Nanobody mutations against a PadR domain

The target is the transcription regulator PadR N-terminal domain-containing protein.

Target sequence: MSGLTEKLRRVYVPMTETGFYILFCLQKERHGYSITQKVKDLTEGQLSISPGTMYGTLAKMEKDGLIAFVREEEKRKLYSITELGRQILELEIQRIERLYRNSKEEV

Starting nanobody, numbered sequentially: DVQLQESGGGLVQAGGSLRLSCAASGSIEDFIFMGWWRQAPGKEREFVARISSNGGTYLADSVKGRFTISIDSAENTLALQMNRLKPEDTAVYYCFALSVRDYWGQGTQVTVSS

Folding the sequences together gives this model.
């Protein structure tokens, strides 16, 4: 699995709720404003991502190779998840699913 | 509110196959994952399989190699293909999905006769 390192796993699994939703939304090509609106919709208004947090997170994820710049449209940068980003996203989803499953178990 | 509706349950002989479907009222691409749980009479509900929005699957050990989970985005449905069914697979099968909260279907009965 090219590009996935133990360091990246430790940084992004677990990830913050904000980081999760940004990466989740970038399974489709989007610019930062579109991500903000989608996250608000997906969380029924519970998560509102500030511009600073949004663009700081995008910059970090791009530097780490989880997302890539696609193109600029009307002075807005479009991003999309990379194969490395998909691998990390799947690891985080597996963690979330395990927690969900355990929360439903009668103990 | 999101609603999930299962279909495809029924009576089948051991060794046979069934395909369950789950229709969602909301876009299934917006769920973190969807899946199936089942509950046999007198037993607790148990996990069967899930599929993530990223396409990754995870199946319980008891069904690996026999069941396949998939999403049809065009039809906005989740499916569970169940092959080589055993009497132990007899249960009510529930569709579920997770987003900001979990959503559950009403369940569909699967009965496998020996």
């Amino acid at each position: 699995m090219s590009g996935l390192t133990e360091k990246l796993r430790r940084v992004y699994v677990p990830m913050t709720e904000t980081g999760f939703y940004i990466l989740f939304c970038l399974q489709k090509e989007r610019h930062g404003y579109s991500i903000t609106q989608k996250v608000k919709d997906l969380t029924e208004g519970q998560l509102s991502i500030s511009p600073g947090t949004m663009y700081g997170t995008l910059a970090k994820m791009e530097k780490d190779g989880l997302i890539a710049f696609v193109r600029e449209e009307e002075k807005r940068k479009l991003y999309s998840i990379t194969e490395l980003g998909r691998q990390i996203l799947e690891l985080e989803i597996q963690r979330i699913e395990r927690l969900y499953r355990n929360s439903k178990e009668e103990v | 509110d999101v609603q999930l509706q299962e279909s495809g349950g029924g009576l089948v002989q051991a060794g046979g196959s069934l395909r369950l479907s789950c229709a969602a009222s909301g876009s299934i691409e917006d769920f973190i994952f969807m899946g199936w749980w089942r509950q046999a009479p007198g037993k607790e509900r148990e996990f069967v399989a899930r599929i993530s929005s990223n396409g990754g699957t995870y199946l319980a050990d008891s069904v690996k190699g026999r069941f396949t989970i998939s999403i049809d985005s065009a039809e906005n449905t989740l499916a569970l293909q169940m092959n080589r069914l055993k009497p132990e697979d007899t249960a009510v099968y529930y569709c579920f999905a997770l987003s900001v909260r979990d959503y559950w279907g009403q369940g569909t009965q699967v009965t496998v006769s020996s």

Every structure here, and every gain, loss or tie in binding, is a computed estimate rather than a measurement.

Step 1. Problem: In the starting nanobody, the first parent sequence, CDR3 residue L98 packs against target Y100. How does L98G look for predicted binding? Solution: Very poor; it deteriorates sharply, and the parent stays. Glycine makes no steady contact, and binder S53 and N54 lose hydrogen bonds to target Q27 and R86. Removing the leucine side chain probably unsettles the wider interface.

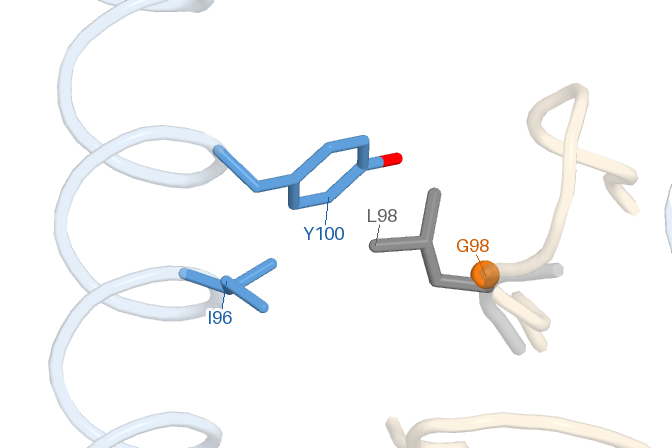
L98G near target I96 and Y100, with the old side chain gray, the new orange and target residues blue. In every panel, a dashed line is a polar contact in that particular model; the description keeps to bonds found in a majority of the models.

Step 2. Problem: F33 in CDR1 rests against target E97 and Y100. True or false: F33L strengthens predicted binding. Solution: True, it improves, and this variant becomes the parent sequence. Leucine keeps only the E97 contact, so the contacts alone do not explain the gain.

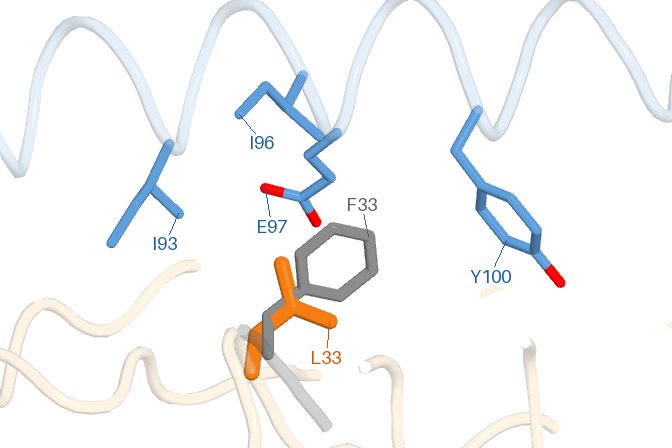
F33L beside target I93, I96, E97 and Y100.

Step 3. Problem: D30 in CDR1 forms a salt bridge with target K38 and touches L42. Would the D30F variant be expected to bind more weakly than the parent sequence, or more strongly? Solution: More weakly, so it is dropped. Phenylalanine packs against both residues, but apparently cannot make up for the lost charge pair.

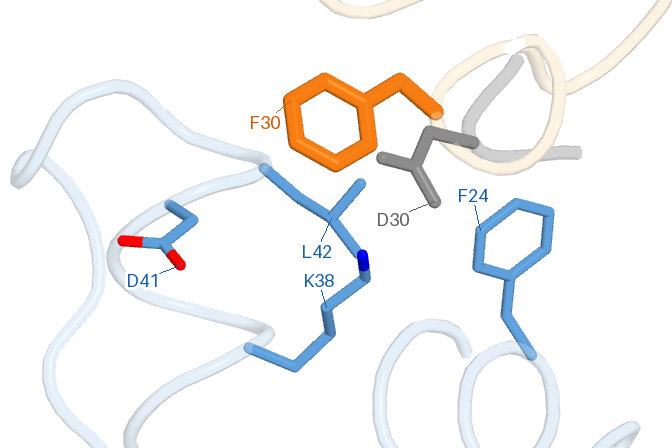
D30F beside target F24, K38, D41 and L42.

Step 4. Problem: Binder I32 contacts target F20 and I93, F96 and L98 contact target Y100, and V100 contacts target T43 and E44. How do I32V, F96P, L98N and V100P together look for predicted binding? Solution: Very poor, and they are discarded. No reliable bound arrangement emerges. Lost hydrophobic packing or a CDR3 distorted by prolines could be responsible.

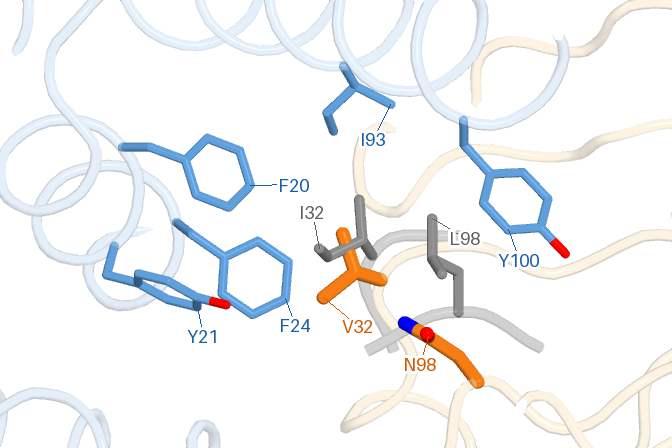
I32V and L98N, overlaid on the earlier design's pose, near target F20, I93 and Y100.

Step 5. Problem: I32 lies against target F20 and I93, while S53 in CDR2 touches target F24 and hydrogen-bonds to Q27. True or false: I32H with S53Y strengthens predicted binding. Solution: False; it gets far weaker, and the parent stays. The nanobody cannot be placed with confidence. Histidine may be too polar for its site, or tyrosine too bulky.

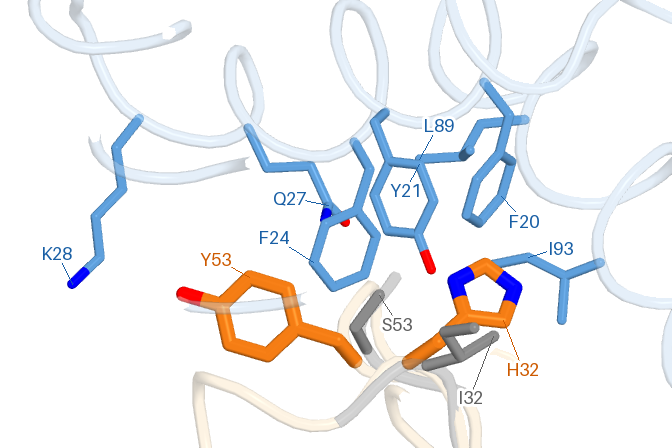
I32H and S53Y, overlaid on the earlier design's pose, near target F20, F24, Q27 and I93.

Step 6. Problem: S53 meets target F24 and Q27, and G56 grazes target E90. In CDR3, R101 pairs with target E44, while D102 hydrogen-bonds to and packs against target Y100 and pairs with K104. Would a variant with S53D, G56R, R101K and D102W bind more weakly or more strongly in the model? Solution: Far more weakly, and it is dropped. Its position on the target is uncertain. Tryptophan cannot form aspartate's salt bridge, but any of the mutations could contribute.

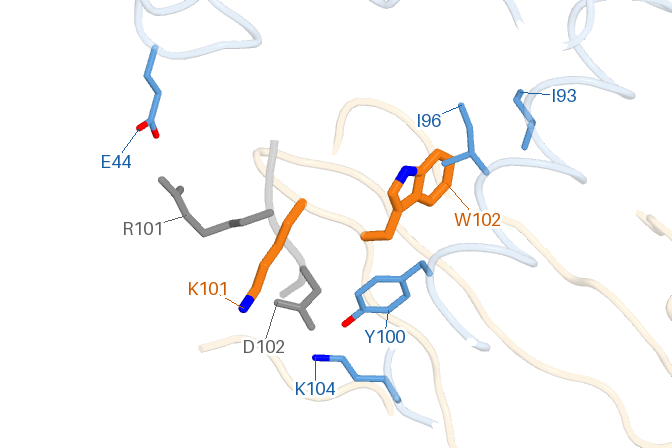
D102W and R101K near target E44, Y100 and K104.

Step 7. Problem: E29 in CDR1 forms a salt bridge with target K28, and Y58 in CDR2 leans on target R101. How do E29D and Y58A look for predicted binding? Solution: Promising: it improves, and both enter the parent sequence. D29 keeps the bridge and adds packing against K28, while A58 has no steady contact. The shorter acid may fit better, though neither mutation is tested alone.

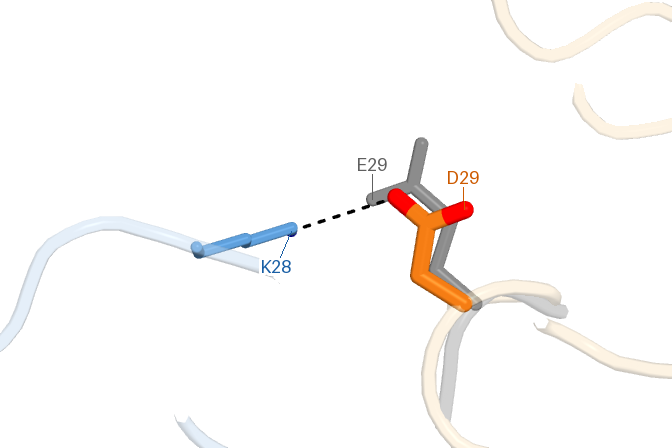
E29D beside target K28.

Step 8. Problem: Binder F96 and D102 both contact target Y100, and D102 also pairs with target K104. True or false: F96L with D102N strengthens predicted binding. Solution: False; it gets much weaker, and the parent stays. N102 keeps its Y100 contacts but loses the salt bridge, and binder L96 and L98 both lack steady contact with Y100. The ring, the charge or both probably hold CDR3 in place.

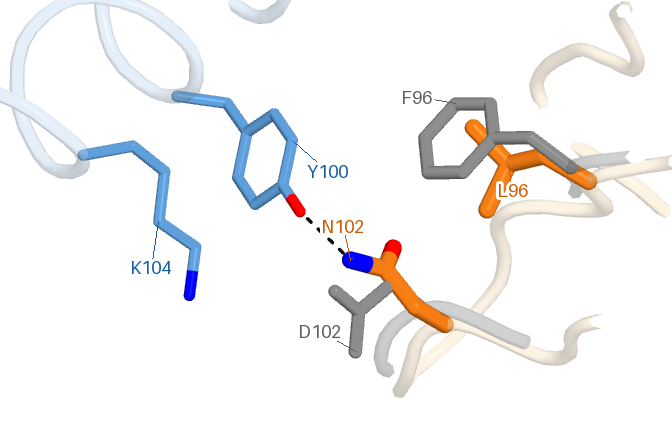
D102N and F96L beside target Y100 and K104.

Step 9. Problem: Binder D29 and D30 pair with target K28 and K38, S52 in CDR2 hydrogen-bonds to target E90 and touches I93, and L98 meets target Y100. Would a variant with D29Y, D30S, S52G and L98F be expected to bind more weakly or more strongly? Solution: Much more weakly, so it is dropped. Y29 only brushes target F24, S30 hydrogen-bonds to K38, G52 loses contact and F98 still meets Y100. Binder N54 trades target R86 for E90. Losing both CDR1 salt bridges is a plausible cause.

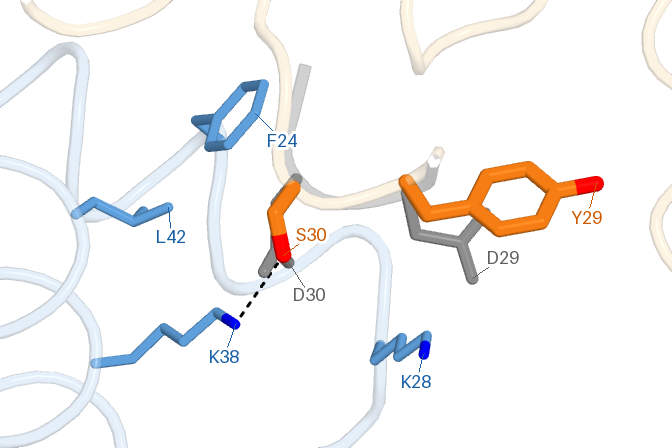
D30S and D29Y near target F24, K28, K38 and L42.

Step 10. Problem: In CDR2, R50 forms salt bridges with target E90 and E97, N54 hydrogen-bonds to target R86, and A58 has no steady partner. Binder V100 touches target T43 and E44. How do R50Y, N54V, A58N and V100I look for predicted binding? Solution: Promising: it improves, and all four join the parent sequence. Y50 packs against target E97, V54 against Q27, L89 and E90, and I100 against T43 and Q46; N58 grazes target R101. Nonpolar packing may outweigh the lost polar bonds, but the credit belongs to the set.

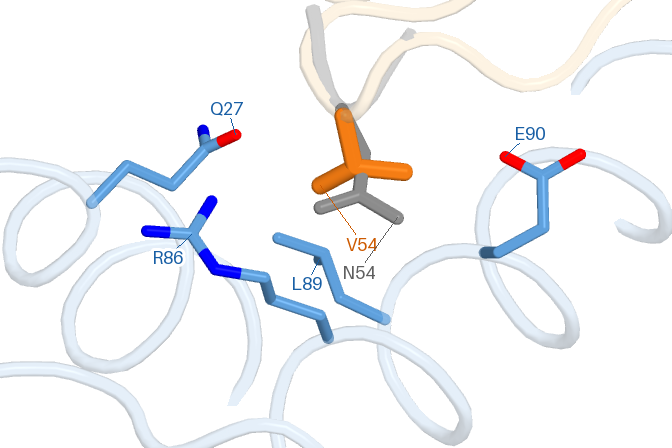
N54V among target Q27, R86, L89 and E90.

Step 11. Problem: Binder D29 pairs with target K28, S53 meets target F24 and Q27, and L98 and D102 contact target Y100, with D102 also reaching K104. True or false: D29S, S53V, L98E and D102A together strengthen predicted binding. Solution: False; it gets far weaker, and the parent stays. No dependable complex is modelled, perhaps because two bridging acids disappear and a charge replaces the leucine.

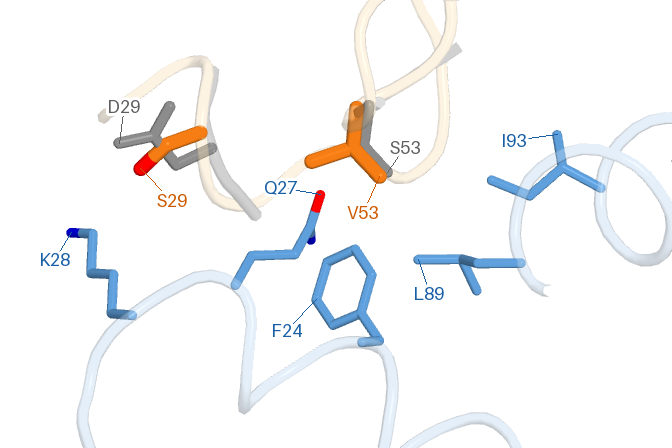
S53V and D29S near target F24, Q27 and K28.

Step 12. Problem: Binder S52 hydrogen-bonds to target E90 and packs against I93. Would the S52G variant be expected to bind more weakly or more strongly? Solution: Probably neither; the two are roughly equal, and serine stays. Glycine only skims I93, but binder L33 now packs there, which may compensate. The hydrogen bond appears dispensable.

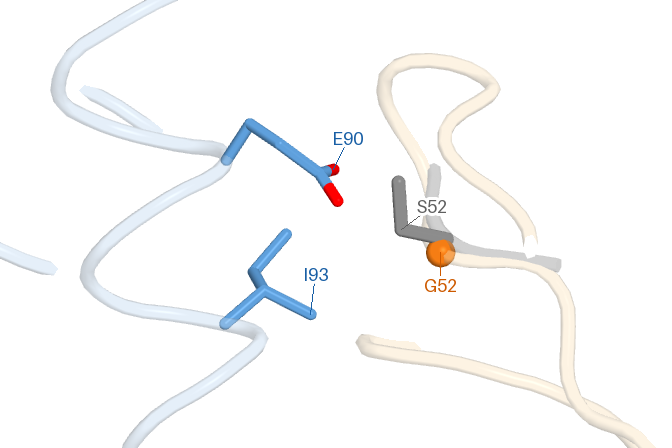
S52G beside target E90 and I93.

Step 13. Problem: Binder V54 nestles against target Q27, L89 and E90. How does V54R look for predicted binding? Solution: Very poor; it deteriorates sharply, and valine stays. Arginine instead packs against target R86 and hydrogen-bonds to its backbone, while binder D29 loses its packing on target K28. A long, charged side chain seems unable to replace valine's compact fit.

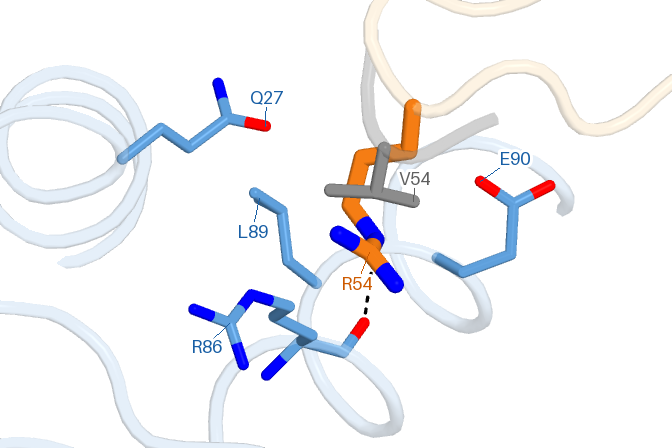
V54R among target Q27, R86, L89 and E90.

Step 14. Problem: F31 in CDR1 grazes target F24, S53 meets target F24 and Q27, V54 meets Q27, L89 and E90, and I100 meets T43 and Q46. True or false: F31T, S53T, V54P and I100V together strengthen predicted binding. Solution: False; it gets weaker, and the parent stays. T31 still grazes F24, T53 keeps both neighbours without the Q27 hydrogen bond, P54 touches target L89 and I93, and V100 shifts to target E44. The lost bond or altered packing could explain the decline.

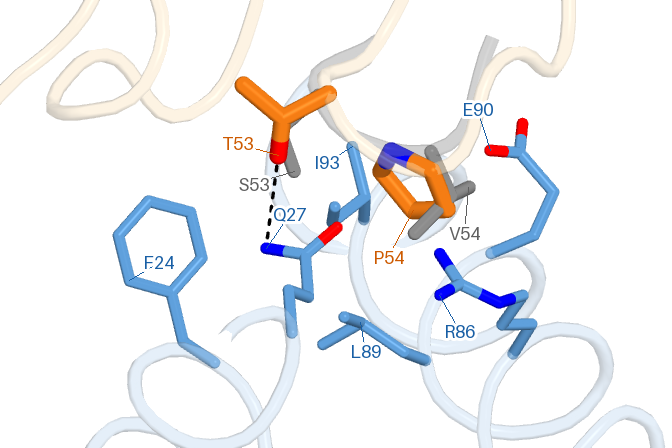
V54P and S53T near target F24, Q27, L89, E90 and I93.

Step 15. Problem: Binder L33 touches target E97, V54 touches Q27, L89 and E90, I100 touches T43 and Q46, and D102 engages Y100 and K104. Would a variant with L33F, V54T, I100V and D102E bind more weakly or more strongly in the model? Solution: More weakly, so it is dropped. F33 regains target Y100, T54 loses Q27 but hydrogen-bonds to E90, and V100 trades Q46 for E44. E102 keeps its polar bonds but loses packing against Y100. Undoing the mutation from step 2 probably contributes.

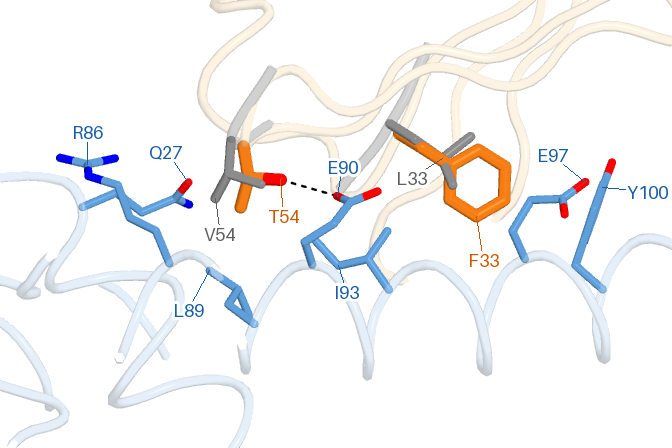
V54T and L33F near target Q27, L89, E90, E97 and Y100.

Step 16. Problem: Binder S52 offers its hydroxyl to target E90 and lies against I93. How does S52D look for predicted binding? Solution: Poor; it deteriorates, and serine stays. Aspartate still touches I93 but brings a negative charge close to E90. Since glycine is tolerated here, repulsion is a likelier cause than the missing hydrogen bond.

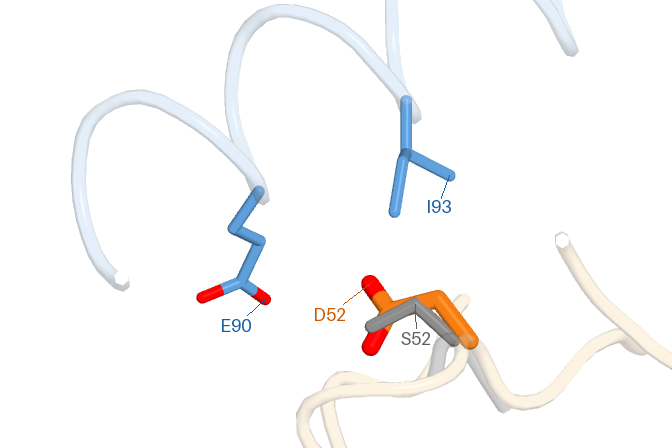
S52D beside target E90 and I93.

Step 17. Problem: In CDR3, F96 packs against target Y100 and Y103 brushes target E44. True or false: F96Y with Y103N strengthens predicted binding. Solution: False; it gets weaker, and the parent stays. Y96 hardly reaches Y100, and N103 has no steady partner. Binder L98 also loses Y100, and framework W37 loses target R101. The added hydroxyl may disturb this cluster, though Y103N could share the blame.

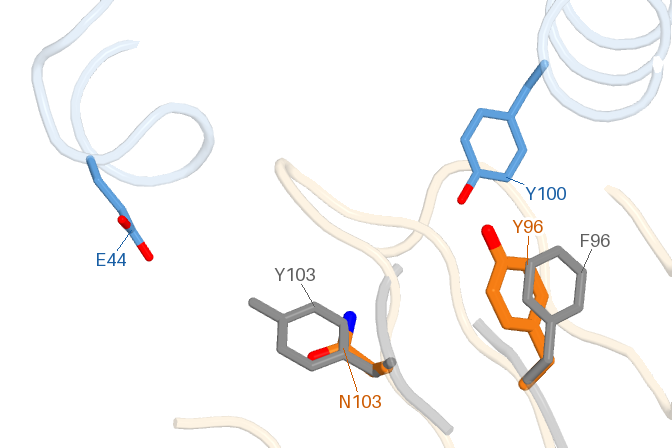
F96Y and Y103N near target E44 and Y100.

Step 18. Problem: Binder I32 contacts target F20 and I93, Y50 contacts E97, L98 contacts Y100, and D102 engages Y100 and K104. Would a variant with I32V, Y50F, L98D and D102S be expected to bind more weakly or more strongly? Solution: Far more weakly, and it is dropped. No trustworthy binding position is found. As in step 11, replacing both L98 and D102 may undo the grip around target Y100.

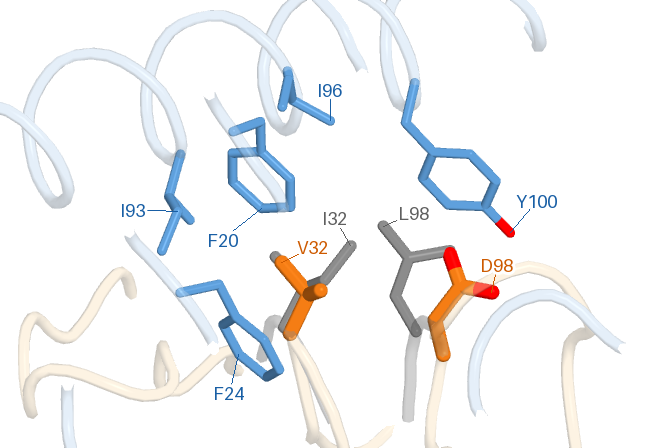
I32V and L98D near target F20, I93 and Y100.

Step 19. Problem: Binder L33 packs against target E97. How does L33V look for predicted binding? Solution: Unremarkable, with binding essentially unchanged, and leucine stays. Valine makes only glancing contact with target I93 and E97, suggesting that close packing here is not essential.

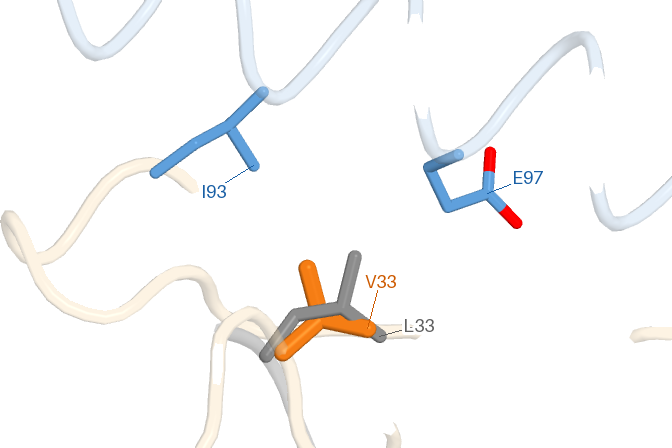
L33V beside target I93 and E97.

The best design is the one from step 10, carrying E29D, F33L, R50Y, N54V, Y58N and V100I. It has a confidently modelled interface and is predicted to bind far better than the start.

Final sequence: DVQLQESGGGLVQAGGSLRLSCAASGSIDDFILMGWWRQAPGKEREFVAYISSVGGTNLADSVKGRFTISIDSAENTLALQMNRLKPEDTAVYYCFALSIRDYWGQGTQVTVSS

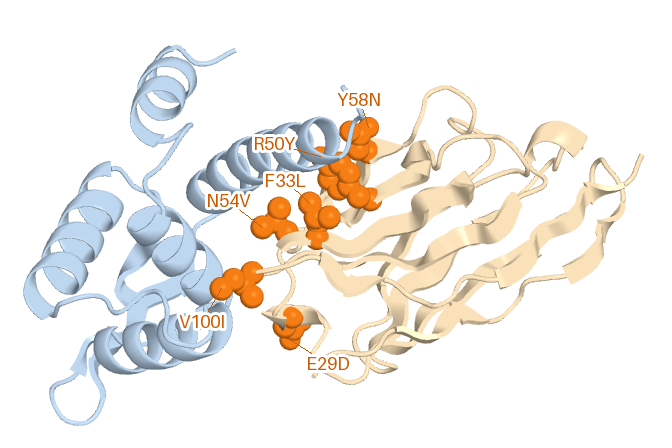
The final complex, with the target pale blue, the nanobody pale orange and side chains that differ from the start as orange spheres.

The predictions favor a CDR3 that surrounds target Y100 with hydrophobic F96 and L98, plus an acidic D102 that also reaches target K104. In CDR1, they favor aspartates at 29 and 30 facing target K28 and K38, isoleucine at 32 against target F20 and I93, and leucine or valine at 33. In CDR2, they favor a small, uncharged residue at 52, serine at 53 and compact valine at 54. Binder Y50 and I100 add packing, and framework W37 and F47 rest on target R101. Many of these preferences come from combined mutations and remain tentative. The predictions argue against glycine or polar residues at 98, losing the acids that face the target's lysines, a negative charge at 52 and arginine at 54.